# Nanobody replacements at the surface of HndA

The target is NADP-reducing hydrogenase subunit HndA from Anaerohalosphaera lusitana.

Target sequence: MFRRKKKLEITICMGSSCFSRGSRDSLEVLQKYLEEEGLEEKVDLRGALCMGNCKKGPNMVVSDEEYENVTPGTVVDIVKHHLERK

Starting nanobody, numbered sequentially like the target: QVQLVESGGGSVQAGGSLRLSCAASGSTDSIEDMGWFRQAPGKEREGVAALDRDYGRTYYADSVKGRFTVSLDNAKNTVYLQMNSLKPEDTALYYCAALDFHRDDSGGYEFEHYWGQGTQVTVSA

The two are predicted to dock like this:
């Protein structure tokens, strides 16, 4: 409400289907990237119950953009893309 | 530890309404998302509706959009499911669920799913 700059909001699906498809591994890779680059204060990382899209692979929402089938190999590139938009 | 207690289930005729409640107690500060799932006999459990506690974003299954509303009363630490225009197809055991997601002392992320015992909803034609 009075904040001038917002942290980048990242929501990762924590449903059991998403975990069997690799969401846990992607979370670990993303965490390592944020720590190594000193970006933890620029990102608000959150979990969510998976209510409907788990069948399309592990899901992540960055700001208002939904990404399906997120993998350890793509998760950092997705977040970096959003951070570079400014 | 988190305990979830559902109430409000019952029997109603098609077209009727019910309101489910789920009171959360225990270590609830790290709960980020709360929601409702249901399971009919012989079917797999399915997500019905969910609400993000911090941002208030809601999700609804396509089969219930426009008929069901999820809401949260922070003072009572209670999530609700208002079910209107009920159909026989809505007959199921309804479960409350919560997601605890937080960073531990070592900097890693921890999460836990909590489930209530379920409350029966029966809709007769």

All structures and outcomes here are computed by a structural model and have not been checked by experiment.

## Aromatic side chains and their neighbours

What happens when the nanobody changes Gly35 to Lys, Phe101 to Tyr and Tyr109 to Arg?

Prediction: The candidate scores below the parent, the best design so far, and cannot be placed reliably. In the parent, Gly35 grazes target Leu49, Phe101 lies against target Met14, Leu27, Arg46 and Gly47, and Tyr109 meets target Leu27, Gln31 and Leu45. Added polarity may suit this largely nonpolar surface poorly, but no single replacement can be blamed.

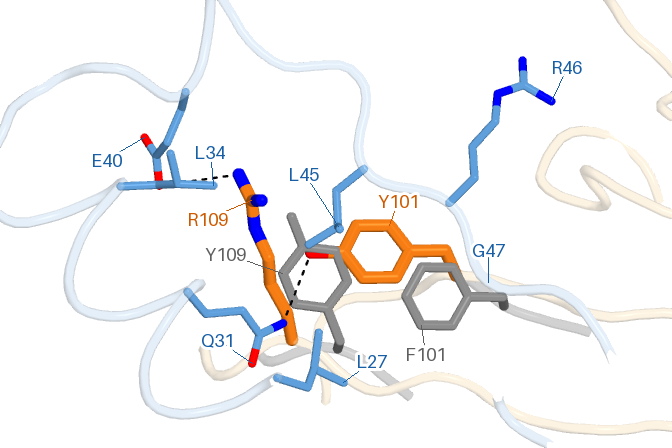
Tyr109 to Arg and Phe101 to Tyr near target Leu27, Gln31 and Leu45, with old side chains gray, new ones orange and target residues blue. Here and below, any dashes link polar atoms that lie close in one sampled model; a bond that most other predictions lack is treated as absent in the text.

How does the binder fare with Tyr55 to Ala, Leu99 to Phe and Gly107 to Pro?

Prediction: The modelled interface deteriorates, and its arrangement becomes uncertain. Alanine cannot make Tyr55's hydrogen bond to target Asp44, and proline restricts a backbone that bonded to target Gln31. Phenylalanine may also be too bulky where Leu99 fits against target Met14, Gly47, Ala48 and Leu49.

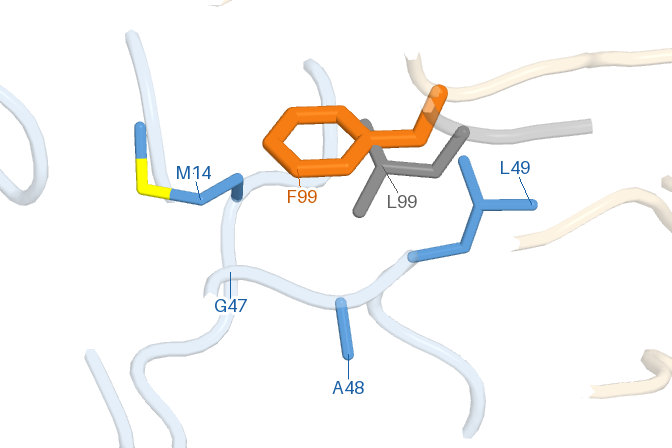
Leu99 to Phe beside target Met14, Gly47, Ala48 and Leu49.

What follows from two charge-preserving replacements in the binder, Asp33 to Glu and Arg103 to Lys?

Prediction: The candidate scores about level with the parent, which is retained. Glu33 keeps the hydrogen bond to the backbone of target Leu49. Lys103 gives up the arginine's salt bridges to target Glu35 and Glu40, which suggests that these add little.

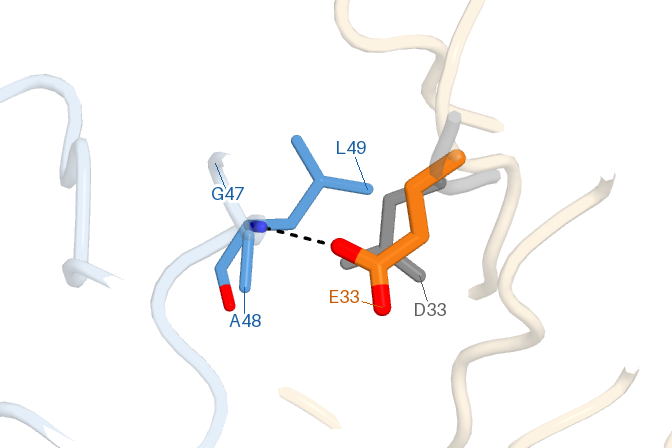
Asp33 to Glu beside target Gly47, Ala48 and Leu49.

What if Phe101 to Tyr and Tyr109 to Arg are combined with Ala50 to Pro in the binder?

Prediction: This is a poorer predicted binder, with no dependable placement. Ala50 touches target Met51 in the parent, and proline could distort the backbone there. The other two replacements also appeared in the first candidate, so suspicion falls on them without separating their effects.

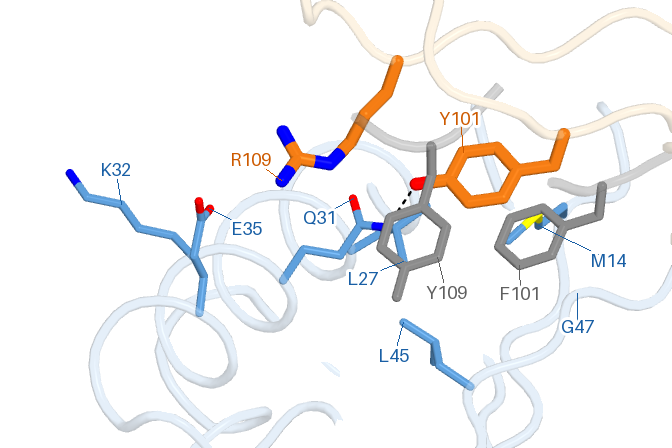
Phe101 to Tyr and Tyr109 to Arg near target Met14, Leu27, Gln31 and Leu45.

What comes of changing binder Asp52 to His and Phe101 to Asp?

Prediction: The candidate scores about the same as the parent, which stays, but its position on the target is unreliable. It removes the acid that paired with target Arg46 and the ring that covered target Met14 and Leu27. The contacts do not explain the tie, which is weak evidence that either group is dispensable.

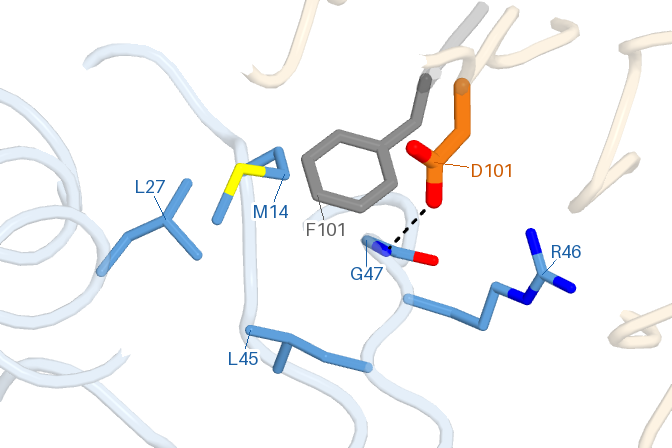
Phe101 to Asp among target Met14, Leu27, Leu45, Arg46 and Gly47.

What does binder Tyr55 to Trp do alone?

Prediction: Predicted affinity is essentially unchanged, and the tyrosine stays. Tryptophan loses the hydrogen bond to target Asp44, still rests against target Arg46 and adds contact with target Glu9. The exchange may be roughly even, or this position may matter little.

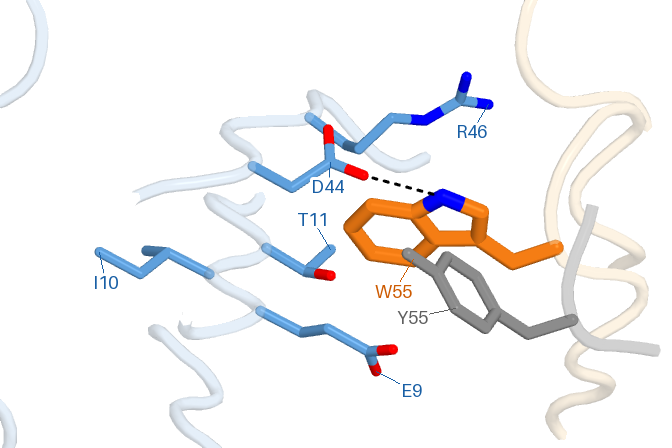
Tyr55 to Trp near target Glu9, Asp44 and Arg46.

## CDR3 and the helix around target Leu27

What is the effect of Glu32 to Leu, Phe101 to Trp and Phe111 to Tyr in the binder?

Prediction: The modelled interface improves, and this candidate becomes the parent. Trp101 keeps the old ring's partners and adds target Leu45, touching it and hydrogen bonding to its backbone, as an indole NH can and phenylalanine's ring cannot. Tyr111 meets target Met14, Phe19 and Leu27, where Phe111 had no lasting contact. Leu32 trades a hydrogen bond to the backbone of target Gly47 for contact with target Arg46.

The binder also shifts: its Asp33 pairs with target Arg46, while its Phe37 and Ala50 leave target Met51. Fuller coverage of the nonpolar patch probably helps, though the credit belongs to the set.

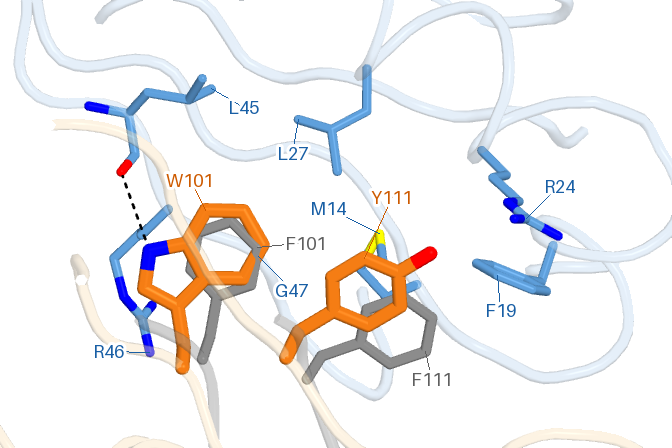
Phe101 to Trp and Phe111 to Tyr near target Met14, Phe19, Leu27 and Leu45.

How does the design respond to binder Gly108 to Arg?

Prediction: The replacement is predicted to boost binding and is carried forward. Glycine only brushes target Gln31, whereas arginine forms salt bridges with target Glu28 and Glu35. A long, positive side chain appears to suit this acidic face of the helix, outweighing a lost contact between binder Phe37 and target Gly15.

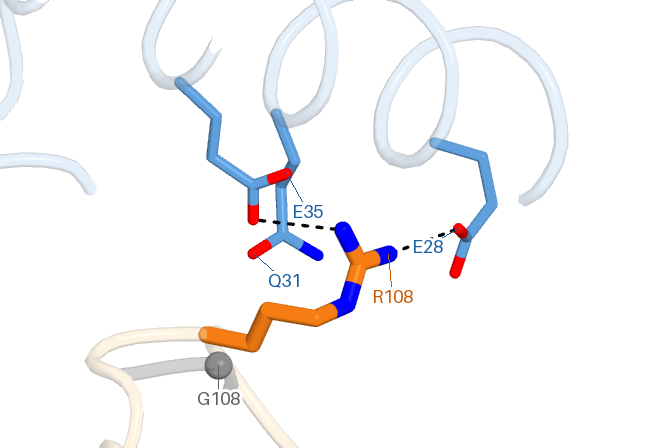
Gly108 to Arg beside target Glu28, Gln31 and Glu35.

What happens with binder Trp101 to Thr?

Prediction: Predicted affinity is much lower, and the model finds no convincing complex. Threonine is probably too short to span target Met14, Leu27 and Leu45 to Gly47, or to reach the Leu45 backbone. As the sole replacement, it shows that this parent depends on Trp101, although the earlier tie involving Asp101 remains unexplained.

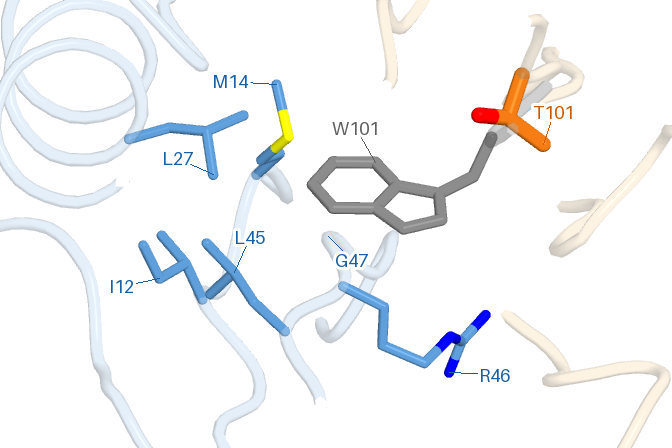
Trp101 to Thr among target Met14, Leu27, Leu45, Arg46 and Gly47.

## The target strand from Asp44 to Leu49

How do binder Tyr55 to Phe and Leu99 to Ser fare together?

Prediction: The candidate scores far below the parent and has no trustworthy placement. Phenylalanine preserves the ring that lay against target Arg46. Serine removes most of the nonpolar bulk facing target Met14 and Leu49, making it the likelier cause, though the two are not separated.

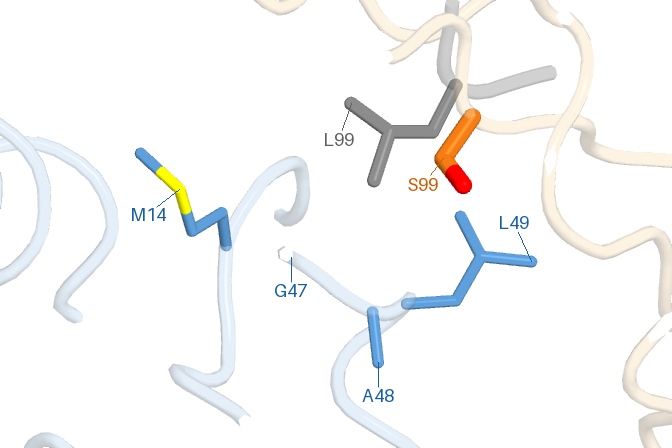
Leu99 to Ser beside target Met14, Gly47, Ala48 and Leu49.

What does reversing a charge with binder Asp33 to Arg do?

Prediction: It is predicted to diminish binding. Aspartate pairs with target Arg46 and hydrogen bonds to the backbone of target Leu49. Arginine instead bonds to the target's Gly47 backbone and lies along its Ala48 and Leu49. Binder Arg57 gains a salt bridge to target Glu9, but binder Tyr59 and Ala97 lose contact with target Cys50 and Leu49, respectively. Swapping attraction to Arg46 for a nearby like charge plausibly contributes to the decline.

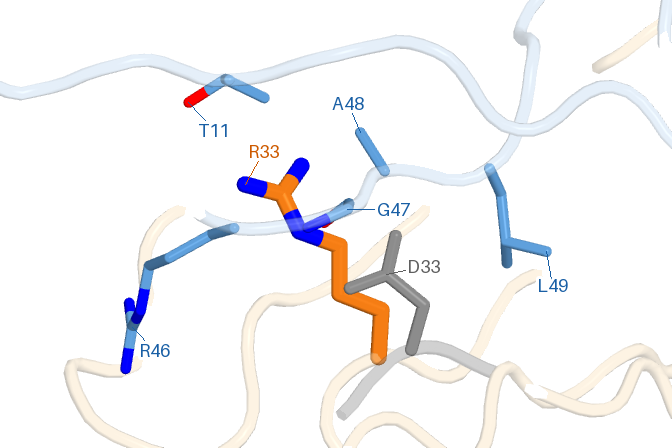
Asp33 to Arg near target Arg46, Gly47, Ala48 and Leu49.

What results from Leu99 to Gln with Arg103 to His in the binder?

Prediction: The modelled interface deteriorates sharply, leaving the binder's position unresolved. Arg103 hardly reaches target Glu40 and Glu41 in this parent, so it has little to lose. The stronger suspect is glutamine, which is close to leucine in size but brings a polar amide to target Met14 and Leu49.

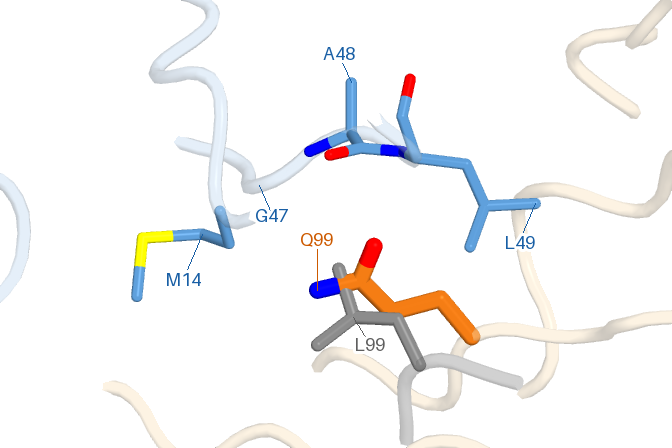
Leu99 to Gln beside target Met14, Gly47, Ala48 and Leu49.

What about binder Tyr55 to Lys?

Prediction: Predicted affinity hardly moves, and the parent is kept. Tyrosine leans on target Arg46, while lysine finds no regular partner. An unfavorable approach of binder Arg57 to target Arg46 also disappears, perhaps offsetting the loss. With the tryptophan result, this suggests that position 55 is tolerant.

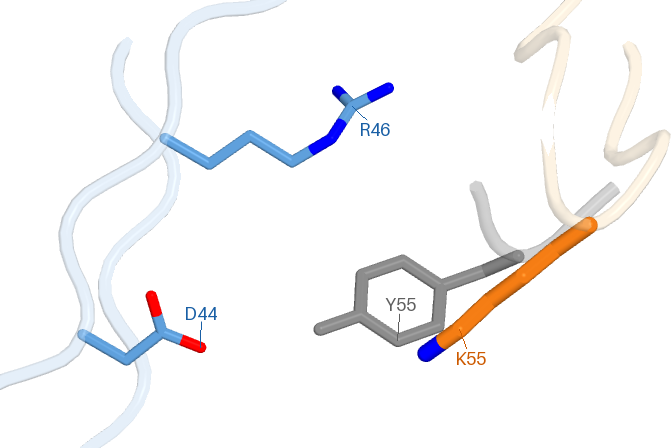
Tyr55 to Lys near target Asp44 and Arg46.

What follows from binder Ala97 to Trp?

Prediction: The candidate is a much poorer predicted binder, and no reliable arrangement emerges. Alanine's methyl group already reaches target Leu49, so there is probably no room for an indole.

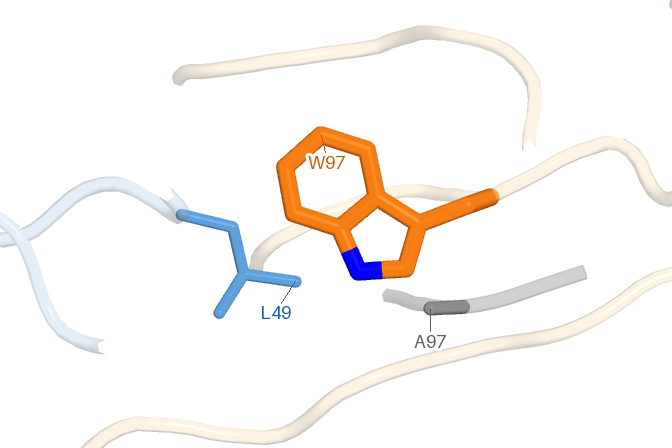
Ala97 to Trp beside target Leu49.

## CDR1 and CDR3 across strand and helix

What happens when the binder takes Asp33 to Trp and Tyr109 to Trp?

Prediction: The candidate scores far above the parent and replaces it. Trp33 gives up the salt bridge to target Arg46 and the bond to the Leu49 backbone, but covers target Ala48 and Leu49 and hydrogen bonds to the backbone of target Gly47. Arg33 made similar contacts, so a broad, uncharged ring may suit the site better. Trp109 keeps the tyrosine's contacts with target Gln31 and Leu45.

Elsewhere, binder Phe37 and Ala50 regain target Met51, and binder Arg57 pairs with target Glu9. Losses include binder Arg108's salt bridge to target Glu28 and binder Tyr111's contact with target Phe19. Neither tryptophan is tested alone, so they share the credit.

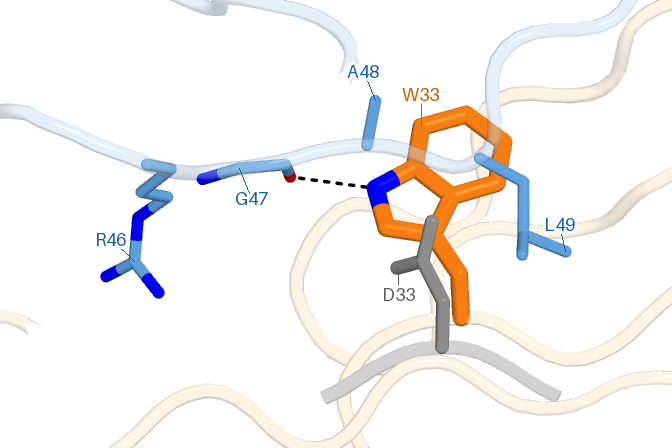
Asp33 to Trp along target Arg46, Gly47, Ala48 and Leu49.

How does the binder fare with Trp33 to Tyr, Tyr59 to Phe and Tyr111 to Glu?

Prediction: Predicted affinity is far lower. Tyr33 still covers target Ala48 and Leu49 but lacks the hydrogen bond to target Gly47. Glu111 gains a salt bridge to target Arg24 while losing target Leu27, and binder Leu99 loses target Met14. Position 59 only skims target Met51 either way. New polar contacts apparently fail to make up for the lost backbone bond and nonpolar coverage.

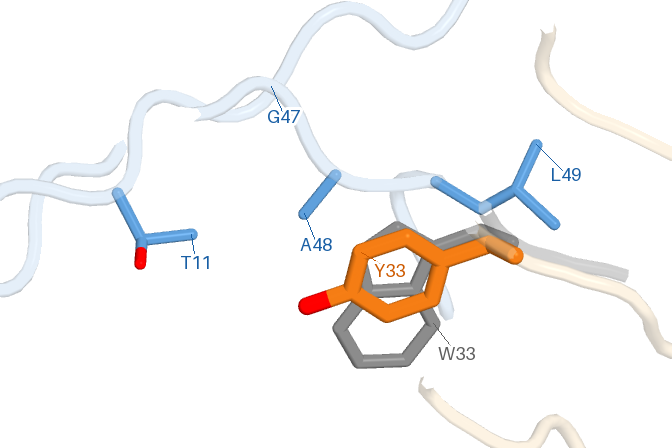
Trp33 to Tyr near target Gly47, Ala48 and Leu49.

What comes of Tyr55 to Leu, Leu99 to Gly and Arg108 to Lys in the binder?

Prediction: The combination is predicted to diminish binding greatly, and the complex becomes uncertain. Leu55 cannot hydrogen bond to target Asp44, though this position has tolerated change. Lys108 retains the charge that paired with target Glu35. Removing the whole side chain at 99, against target Met14 and Leu49, is the most plausible cause, but it is not isolated.

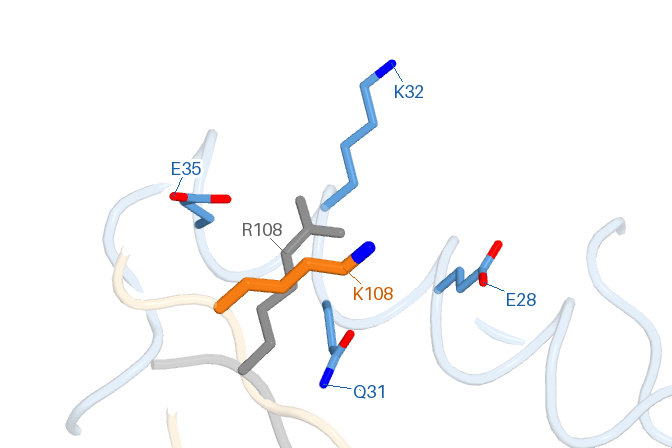
Arg108 to Lys near target Glu28, Gln31, Lys32 and Glu35.

What does binder Leu99 to Trp do by itself?

Prediction: The candidate scores far below the parent and cannot be positioned with confidence. Tryptophan is hydrophobic too, so size and shape are the likely problem between target Met14 and the Gly47 to Leu49 stretch. Every candidate that replaces Leu99 fares worse, consistent with a snug, nonpolar site.

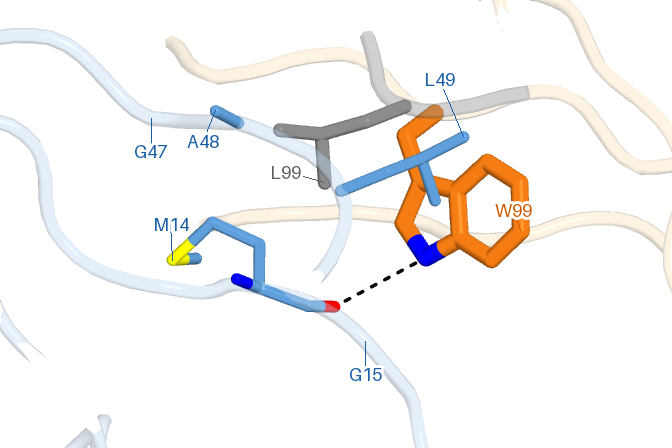
Leu99 to Trp among target Met14, Gly15, Gly47, Ala48 and Leu49.

## What the target wants from a binder

The best design carries Glu32 to Leu, Asp33 to Trp, Phe101 to Trp, Gly108 to Arg, Tyr109 to Trp and Phe111 to Tyr. It is a far better predicted binder than the starting nanobody, and its interface is modelled with confidence.

Final sequence: QVQLVESGGGSVQAGGSLRLSCAASGSTDSILWMGWFRQAPGKEREGVAALDRDYGRTYYADSVKGRFTVSLDNAKNTVYLQMNSLKPEDTALYYCAALDWHRDDSGRWEYEHYWGQGTQVTVSA

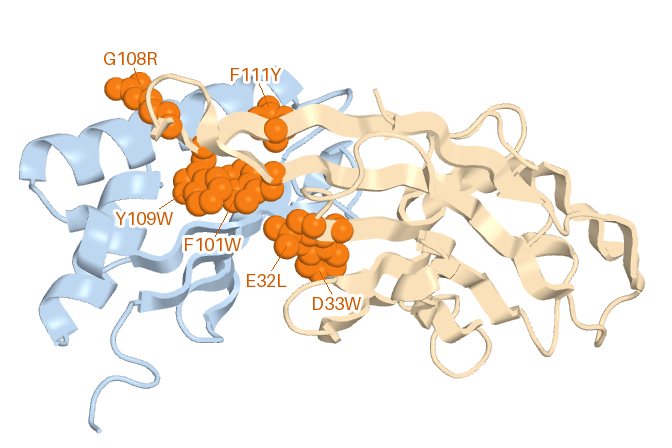
The whole final complex, with the target pale blue, the binder pale orange and side chains that differ from the start as orange spheres.

The predictions favor covering the nonpolar surface formed by target Met14, Leu27 and Leu45 to Leu49 with closely fitting side chains. Binder position 99 suits leucine, and 97 suits a small residue such as alanine. Tryptophans at 33 and 101 combine broad contact with hydrogen bonds to the backbone of target Gly47 and Leu45, respectively. Aromatic rings at 109 and 111 extend the coverage onto the helix, although their individual contributions are untested.

At the edge, the predictions favor arginine at binder position 108, facing target Glu35. Position 55 appears flexible, and the salt bridges of binder Arg103 seem to count for little.

The predictions argue against tryptophan at binder positions 97 or 99, shrinking Trp101, and placing arginine at 33 near target Arg46. With less certainty, because the replacements came in combinations, they also disfavor small or polar residues at 99 and trading the rings at 109 or 111 for charged side chains.